User: How does a binder grip a surface that mixes greasy side chains with many charged ones, mostly acidic? That is the problem at this site on a DUF1694 domain-containing protein from Bacillaceae.

Target: MANVNEDIKRVLDAGIHGTPELKPAEKALYLSTFRERVFVALTKRQVAQQAVYKEVKQELKGIRNGILFLNGDLPYSMLSKYIKEASKVSLSFEIVNDKETDTPLGLVLASKQDAVEREEIFVHDDFFQLD

Starting nanobody: EVQLVESGGGLVQPGGSLRLSCAASGFAILAHRMYWVRQAPGKGLEWVSEIGVLEGSRKYADSVEGRFTISRDNAKNTLYLQMNSLRPEDTAVYYCAKGKKGSRGGLSGIESRGQGTLVTVSS

The two are predicted to dock like this:
Amino acid sequence: MANVNEDIKRVLDAGIHGTPELKPAEKALYLSTFRERVFVALTKRQVAQQAVYKEVKQELKGIRNGILFLNGDLPYSMLSKYIKEASKVSLSFEIVNDKETDTPLGLVLASKQDAVEREEIFVHDDFFQLD
Amino acid sequence: EVQLVESGGGLVQPGGSLRLSCAASGFAILAHRMYWVRQAPGKGLEWVSEIGVLEGSRKYADSVEGRFTISRDNAKNTLYLQMNSLRPEDTAVYYCAKGKKGSRGGLSGIESRGQGTLVTVSS
């Protein structure tokens, strides 16, 4: 977890042209965004639960200029409750499809532009699984 | 275009240590489940360890738990297996492998592997 972010920072700090392979790989893992922009993320198993996670609802109340990314590997019936929540606050969403990368994340709520640099972006409960 | 090259094998005494390396090209290991598997002389292929994306998902076979450590260096696009407290039973050809999307772990989840590196543990 921490090593991935530190490796990316080292590459960016090392040169003007850093390795482009790490940036596309990070975007694939974080459903089209970068770790530094993420407010909160849920695993696919967490998104599959019937209830909307309160941590997501809480973040939605305070966000300016954000976007909700959703994993297209999940059935729409599991995503629709989160799309509804984004609609209540007029926040954009995007369903992300990736044929190569099998990211464990089902939902990423992020800033469109700003680095927010949250130390903790996950919800640690019985459904938290990065496998 | 996908290529995996293992190195670091050799002859070592029981109780010794080795670090295996797997240099990957044609894809970024950061975004894929990666594996170490091994094949002892006259035996079938055995799953040894895997590392998932986001580095929070490291798993080991019971026979190596506590002695082996899987890791990766994303900047070098290289997978590692640190092997400590080696035993004669660890003698095998070790392969690194790339997982495929949609597959569960274990041997059936493997899409590609390298040619292997031989580890011999003997007095």
């Amino acid at each position: 977890m921490a090593n991935v972010n530190e490796d990316i920072k080292r590459v960016l700090d090392a040169g003007i042209h850093g390795t482009p392979e790490l940036k596309p790989a990070e975007k694939a893992l974080y459903l089209s965004t970068f770790r530094e922009r993420v407010f909160v993320a849920l695993t696919k198993r967490q998104v599959a639960q019937q209830a909307v996670y309160k941590e997501v609802k809480q973040e939605l109340k305070g966000i300016r200029n954000g976007i909700l990314f959703l994993n297209g590997d999940l059935p729409y019936s599991m995503l629709s409750k989160y799309i509804k929540e984004a609609s209540k606050v007029s926040l954009s969403f995007e369903i992300v499809n990736d044929k190569e990368t099998d990211t464990p994340l089902g939902l990423v709520l992020a800033s469109k532009q700003d680095a927010v640099e949250r130390e903790e972006i996950f919800v640690h409960d019985d459904f938290f699984q990065l496998d | 275009e996908v290529q995996l090259v293992e190195s670091g094998g050799g002859l070592v005494q029981p109780g010794g240590s080795l670090r295996l390396s797997c240099a990957a090209s044609g894809f970024a290991i950061l975004a894929h489940r990666m594996y170490w598997v091994r094949q002892a002389p006259g035996k079938g292929l055995e799953w040894v360890s895997e590392i998932g994306v986001l580095e929070g998902s490291r798993k080991y076979a019971d026979s190596v738990e506590g002695r082996f450590t899987i890791s990766r260096d994303n900047a070098k696009n290289t997978l590692y297996l640190q092997m400590n407290s080696l035993r004669p039973e660890d003698t095998a050809v070790y392969y690194c492998a790339k997982g495929k999307k949609g597959s569960r772990g274990g041997l059936s989840g493997i899409e590609s592997r390298g040619q292997g590196t031989l580890v011999t543990v003997s007095s």

Expert: It has to bury nonpolar surface without stranding charges away from water. All structures and effects on binding here are a computational model's plausible guesses, not measurements. Numbering is sequential along each chain, not by an antibody scheme, and each mutant is compared with the incumbent, the best design so far.

User: Binder V53 in CDR2 rests against target L29 and P104. Does V53Y make it bind better?

Expert: No, it is predicted to bind far worse. No reliable pose emerges, perhaps because tyrosine is too bulky for the space valine occupies.

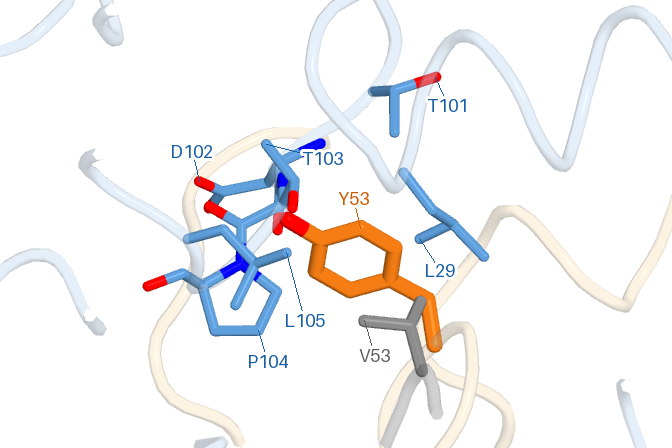
V53Y is laid onto the earlier pose near target L29 and P104, with the old side chain gray, the new one orange and target residues blue. Each close-up shows one of several predicted models, with close polar atoms joined by dashes; the discussion ignores those that don't recur across predictions.

User: Binder A28 and E55 only graze the target, L54 nestles among target L29, Y30, P104, L105 and L130, and binder K101 pairs with target D73. Is combining A28F, L54I, E55D and K101R beneficial?

Expert: No, it is predicted to be highly detrimental. The mutant has no convincing placement. Even conservative swaps alter shape, but the blame cannot be assigned to any one edit.

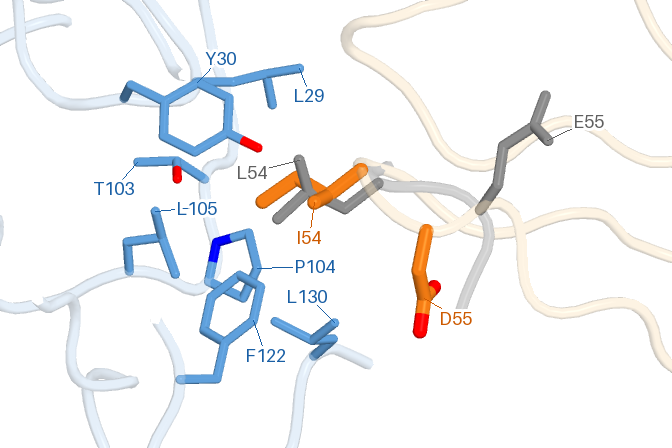
L54I and E55D are shown with target L29, Y30, P104 and L105.

User: Binder K59 just brushes target D131. Does K59I compromise binding?

Expert: Yes, predicted binding falls sharply, and the starting design remains the incumbent. The pose becomes uncertain, which so faint a contact does not explain.

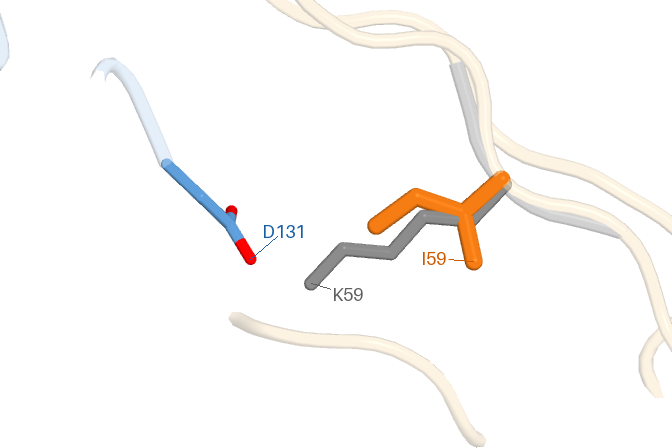
K59I is laid onto the earlier pose beside target D131.

User: Binder R33 and K59 skim target D131, binder G56 skims target L130, and binder G102 makes a backbone hydrogen bond to target D102. Would R33A, G56N, K59R and G102A together disrupt binding?

Expert: Yes, modelled binding is weaker. The pose shifts, and of the edited residues only A102 holds a contact, with target P104. Binder L54 trades target L29 and Y30 for F122 and F128. That displacement may be the cost, though its cause is not isolated.

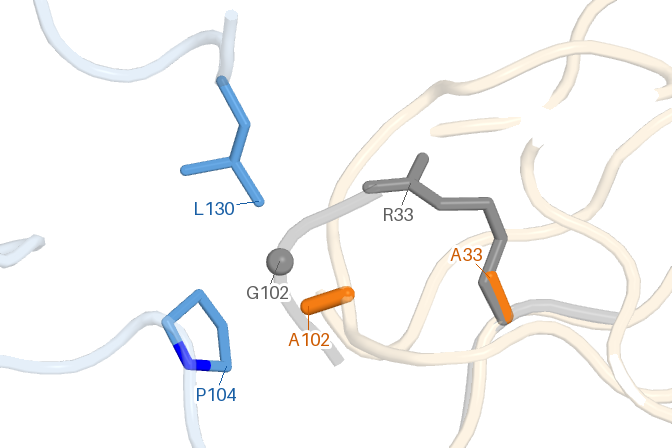
G102A and R33A are shown with target P104 and L130, the old binder laid onto the new pose.

User: Binder E50 has no stable target contact. I'm worried E50K might wreck binding. Should I be?

Expert: No, it is predicted to enhance binding, and E50K is carried forward. K50 has no stable contact either, but binder A31 reaches target L29, binder R33 forms a salt bridge with target D102, and binder K101 bonds to the backbone of target T101. Any benefit seems indirect.

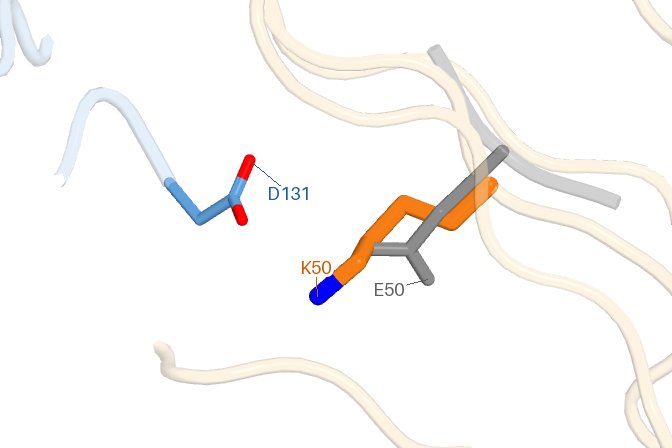
E50K is shown with target D131.

User: Binder I29 has no lasting contact, while V53 touches target L29 and P104. Binder E55 grazes target N3 and L130, and binder S57 hydrogen-bonds to target D131. Do I29V, V53P, E55L and S57V together improve binding?

Expert: Yes, predicted binding goes up, and all four join the incumbent. Binder P53 sits on target P104, binder L55 covers target P104, F122 and F128, and binder V57 meets target Q129. V29 still makes no lasting contact. Elsewhere, binder G26 and A28 engage target E21, and binder L54 reaches target I8. Leucine plausibly suits the aromatic patch better than glutamate, though this mutant alone cannot apportion credit.

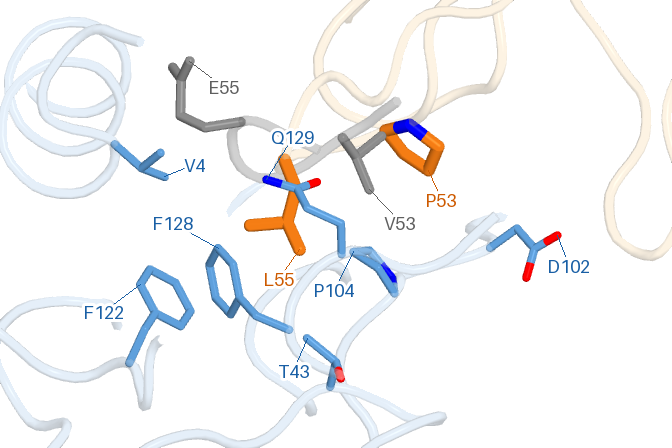
E55L and V53P are shown with target P104, F122 and F128.

User: Binder R104 in CDR3 has no regular partner on the target. Can R104G be regarded as beneficial?

Expert: No, it is predicted to be inconsequential, so the incumbent stays. Glycine finds no partner either. The bridge from binder R33 to target D102 disappears, suggesting that it is dispensable.

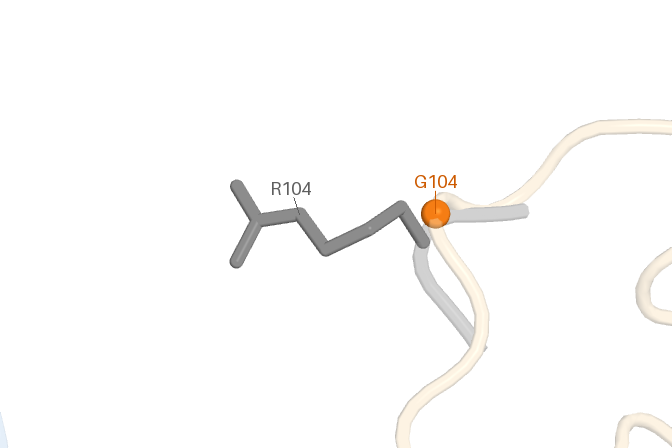
R104G is shown with no target residue close enough to draw.

User: Binder F27 in CDR1 lightly touches target E21. Does F27S compromise binding?

Expert: No, it roughly matches the incumbent in the prediction and is not kept. Serine holds no contact, binder R33 switches from target D102 to D131, and some packing is lost elsewhere. The ring apparently adds little to the interface.

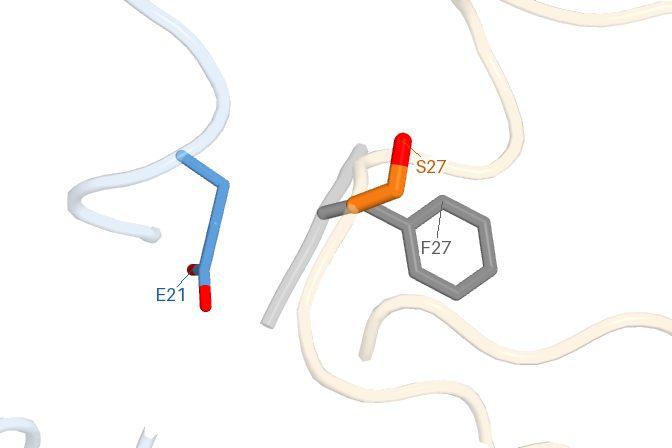
F27S is shown with target E21.

User: Binder L54 lies among target I8, L29, Y30, P104 and L105. Would L54T disrupt binding?

Expert: Yes, a severe disruption is predicted. No dependable pose remains. Threonine is shorter, partly polar and branched near the backbone, so it probably cannot fill this hydrophobic pocket.

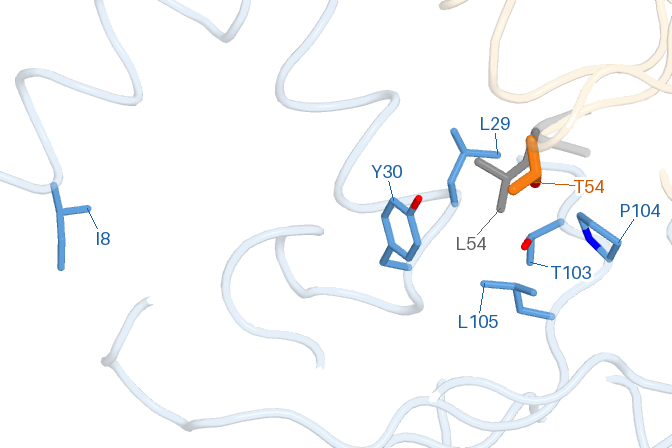
L54T is shown with target I8, L29, Y30, P104 and L105.

User: Should I worry about L54Y, which replaces the leucine in that same pocket?

Expert: Yes, binding is expected to worsen greatly. Tyrosine hydrogen-bonds to the backbone of target A25 and L29 and touches T101, T103 and P104, but leaves I8, Y30 and L105. Binder L30 and A31 also lose target L29. New hydrogen bonds apparently cannot replace leucine's fit.

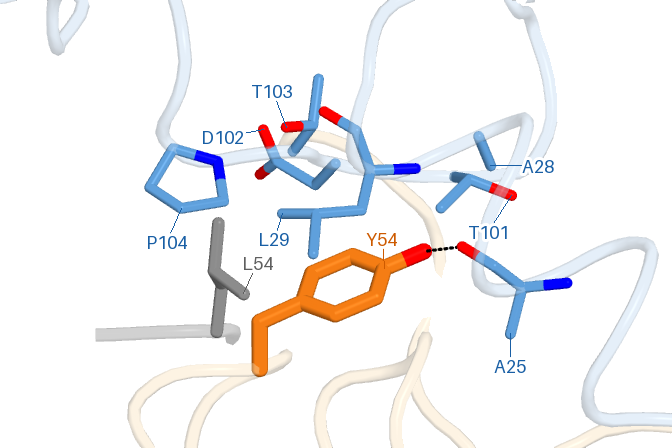
L54Y is shown with target A25, L29, T101, T103 and P104.

User: Binder L55 leans on target P104, F122 and F128. Does L55E make it bind better?

Expert: No, predicted binding is far worse. Glutamate leaves that patch for target V4 and lies near the like charge of target D7. Lost burial and repulsion probably both matter, and this reversal supports a real contribution from E55L.

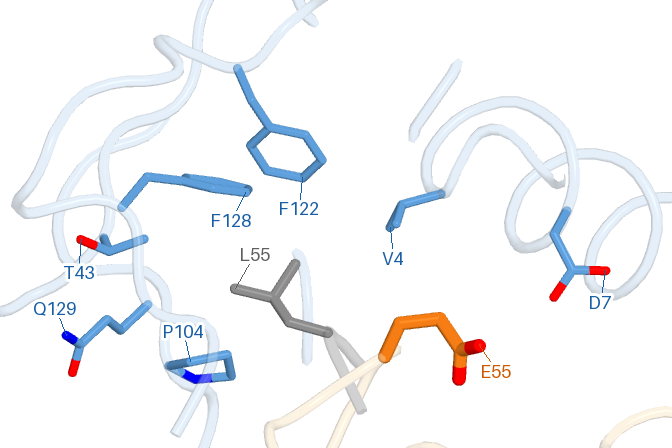
L55E is shown with target V4, D7, P104, F122 and F128.

User: Binder L30 touches target L22 and L29, and binder K50 now pairs with target D131. Binder L55 covers the aromatic patch, and V57 meets target Q129. Are L30I, K50E, L55G and V57I beneficial together?

Expert: No, the computed effect is strongly detrimental, with no trustworthy pose. Removing the L55 side chain is a reasonable suspect, but the other edits could contribute.

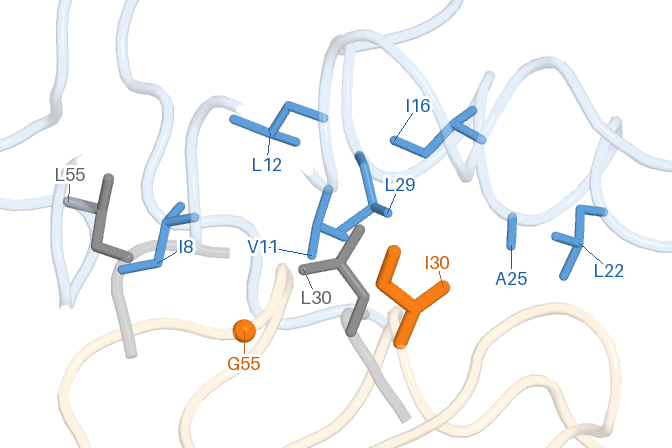
L30I and L55G are shown with target I8, V11, L22, A25 and L29.

User: Binder H32 in CDR1 makes glancing contact with target E100. Does H32N compromise binding?

Expert: Yes, predicted binding declines. Asparagine has no persistent contact, while binder K101 gains a bond to the backbone of target T101. These contacts do not explain the decline.

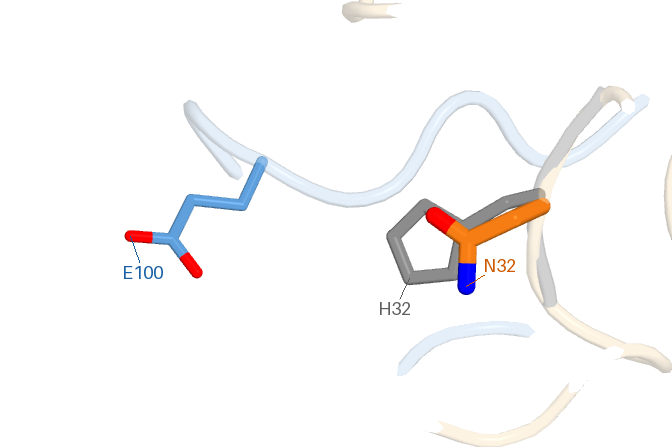
H32N is shown with target E100.

User: Would K50E alone disrupt binding, given the salt bridge from binder K50 to target D131?

Expert: No, it enhances predicted binding, and this mutant becomes the incumbent. The restored glutamate has no stable contact, binder R33 loses its bridge to target D102, and binder R104 approaches the like charge of target K44. None of that explains a gain. Since the opposite edit helps in the starting design, the preference here seems to depend on the surrounding sequence.

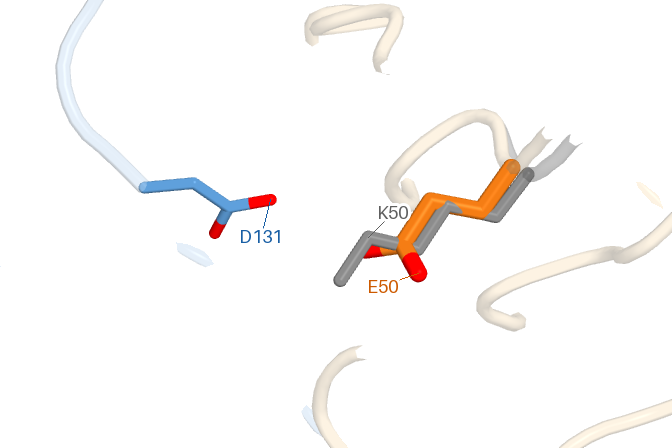
K50E is shown with target D131.

User: Binder K101 in CDR3 forms a salt bridge with target D73, bonds to the backbone of D98 and lies along K99 through D102. Should I worry about K101P?

Expert: Yes, binding is predicted to worsen. Proline touches only target E100, presumably because it lacks the reach and positive charge that suit this acidic loop.

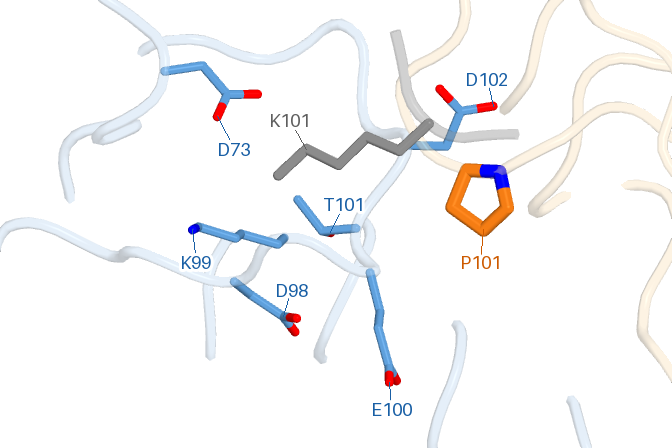
K101P is shown with target D73 and D98 through D102.

User: With E50 restored, binder L55 still rests on target P104, F122 and F128. Does L55E improve binding in this setting?

Expert: No, modelled binding is again far worse. Glutamate gives up the patch and sits near target D7, so the preference for leucine appears to hold with either charge at binder position 50.

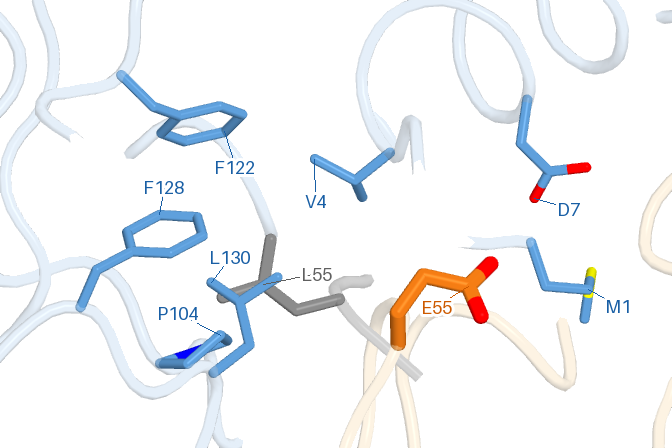
L55E is shown with target D7, P104, F122 and F128.

User: Which design is best overall, and what does this target want?

Expert: The best carries I29V, V53P, E55L and S57V, with position 50 back to glutamate. It is predicted to bind far better than the start, with a confidently modelled interface.

Final nanobody: EVQLVESGGGLVQPGGSLRLSCAASGFAVLAHRMYWVRQAPGKGLEWVSEIGPLLGVRKYADSVEGRFTISRDNAKNTLYLQMNSLRPEDTAVYYCAKGKKGSRGGLSGIESRGQGTLVTVSS

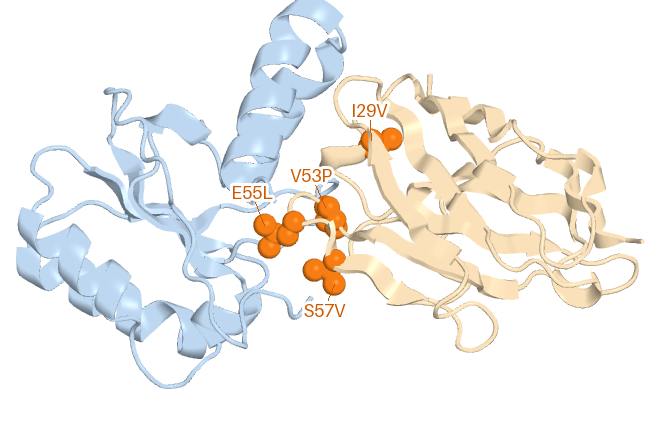
The final complex shows the target in pale blue and the binder in pale orange, with side chains that differ from the start as orange spheres.

The predictions favor two neighboring leucines in CDR2: L54 in the pocket of target I8, L29, Y30, P104 and L105, and binder L55 on target P104, F122 and F128. They also favor lysine at binder 101, reaching along the acidic loop to target D73. Compact binder P53 rests on target P104, while nonpolar binder L30 and A31 cover target L22, A25 and L29, though their separate contributions are untested.

The same predictions argue against a bulky ring at binder 53, a short polar or large aromatic residue at 54, an acid at 55 and proline at 101. They favor keeping binder H32 and K59 despite their sparse contacts, and judging the charge at 50 in context, since a salt bridge alone does not guarantee better predicted binding.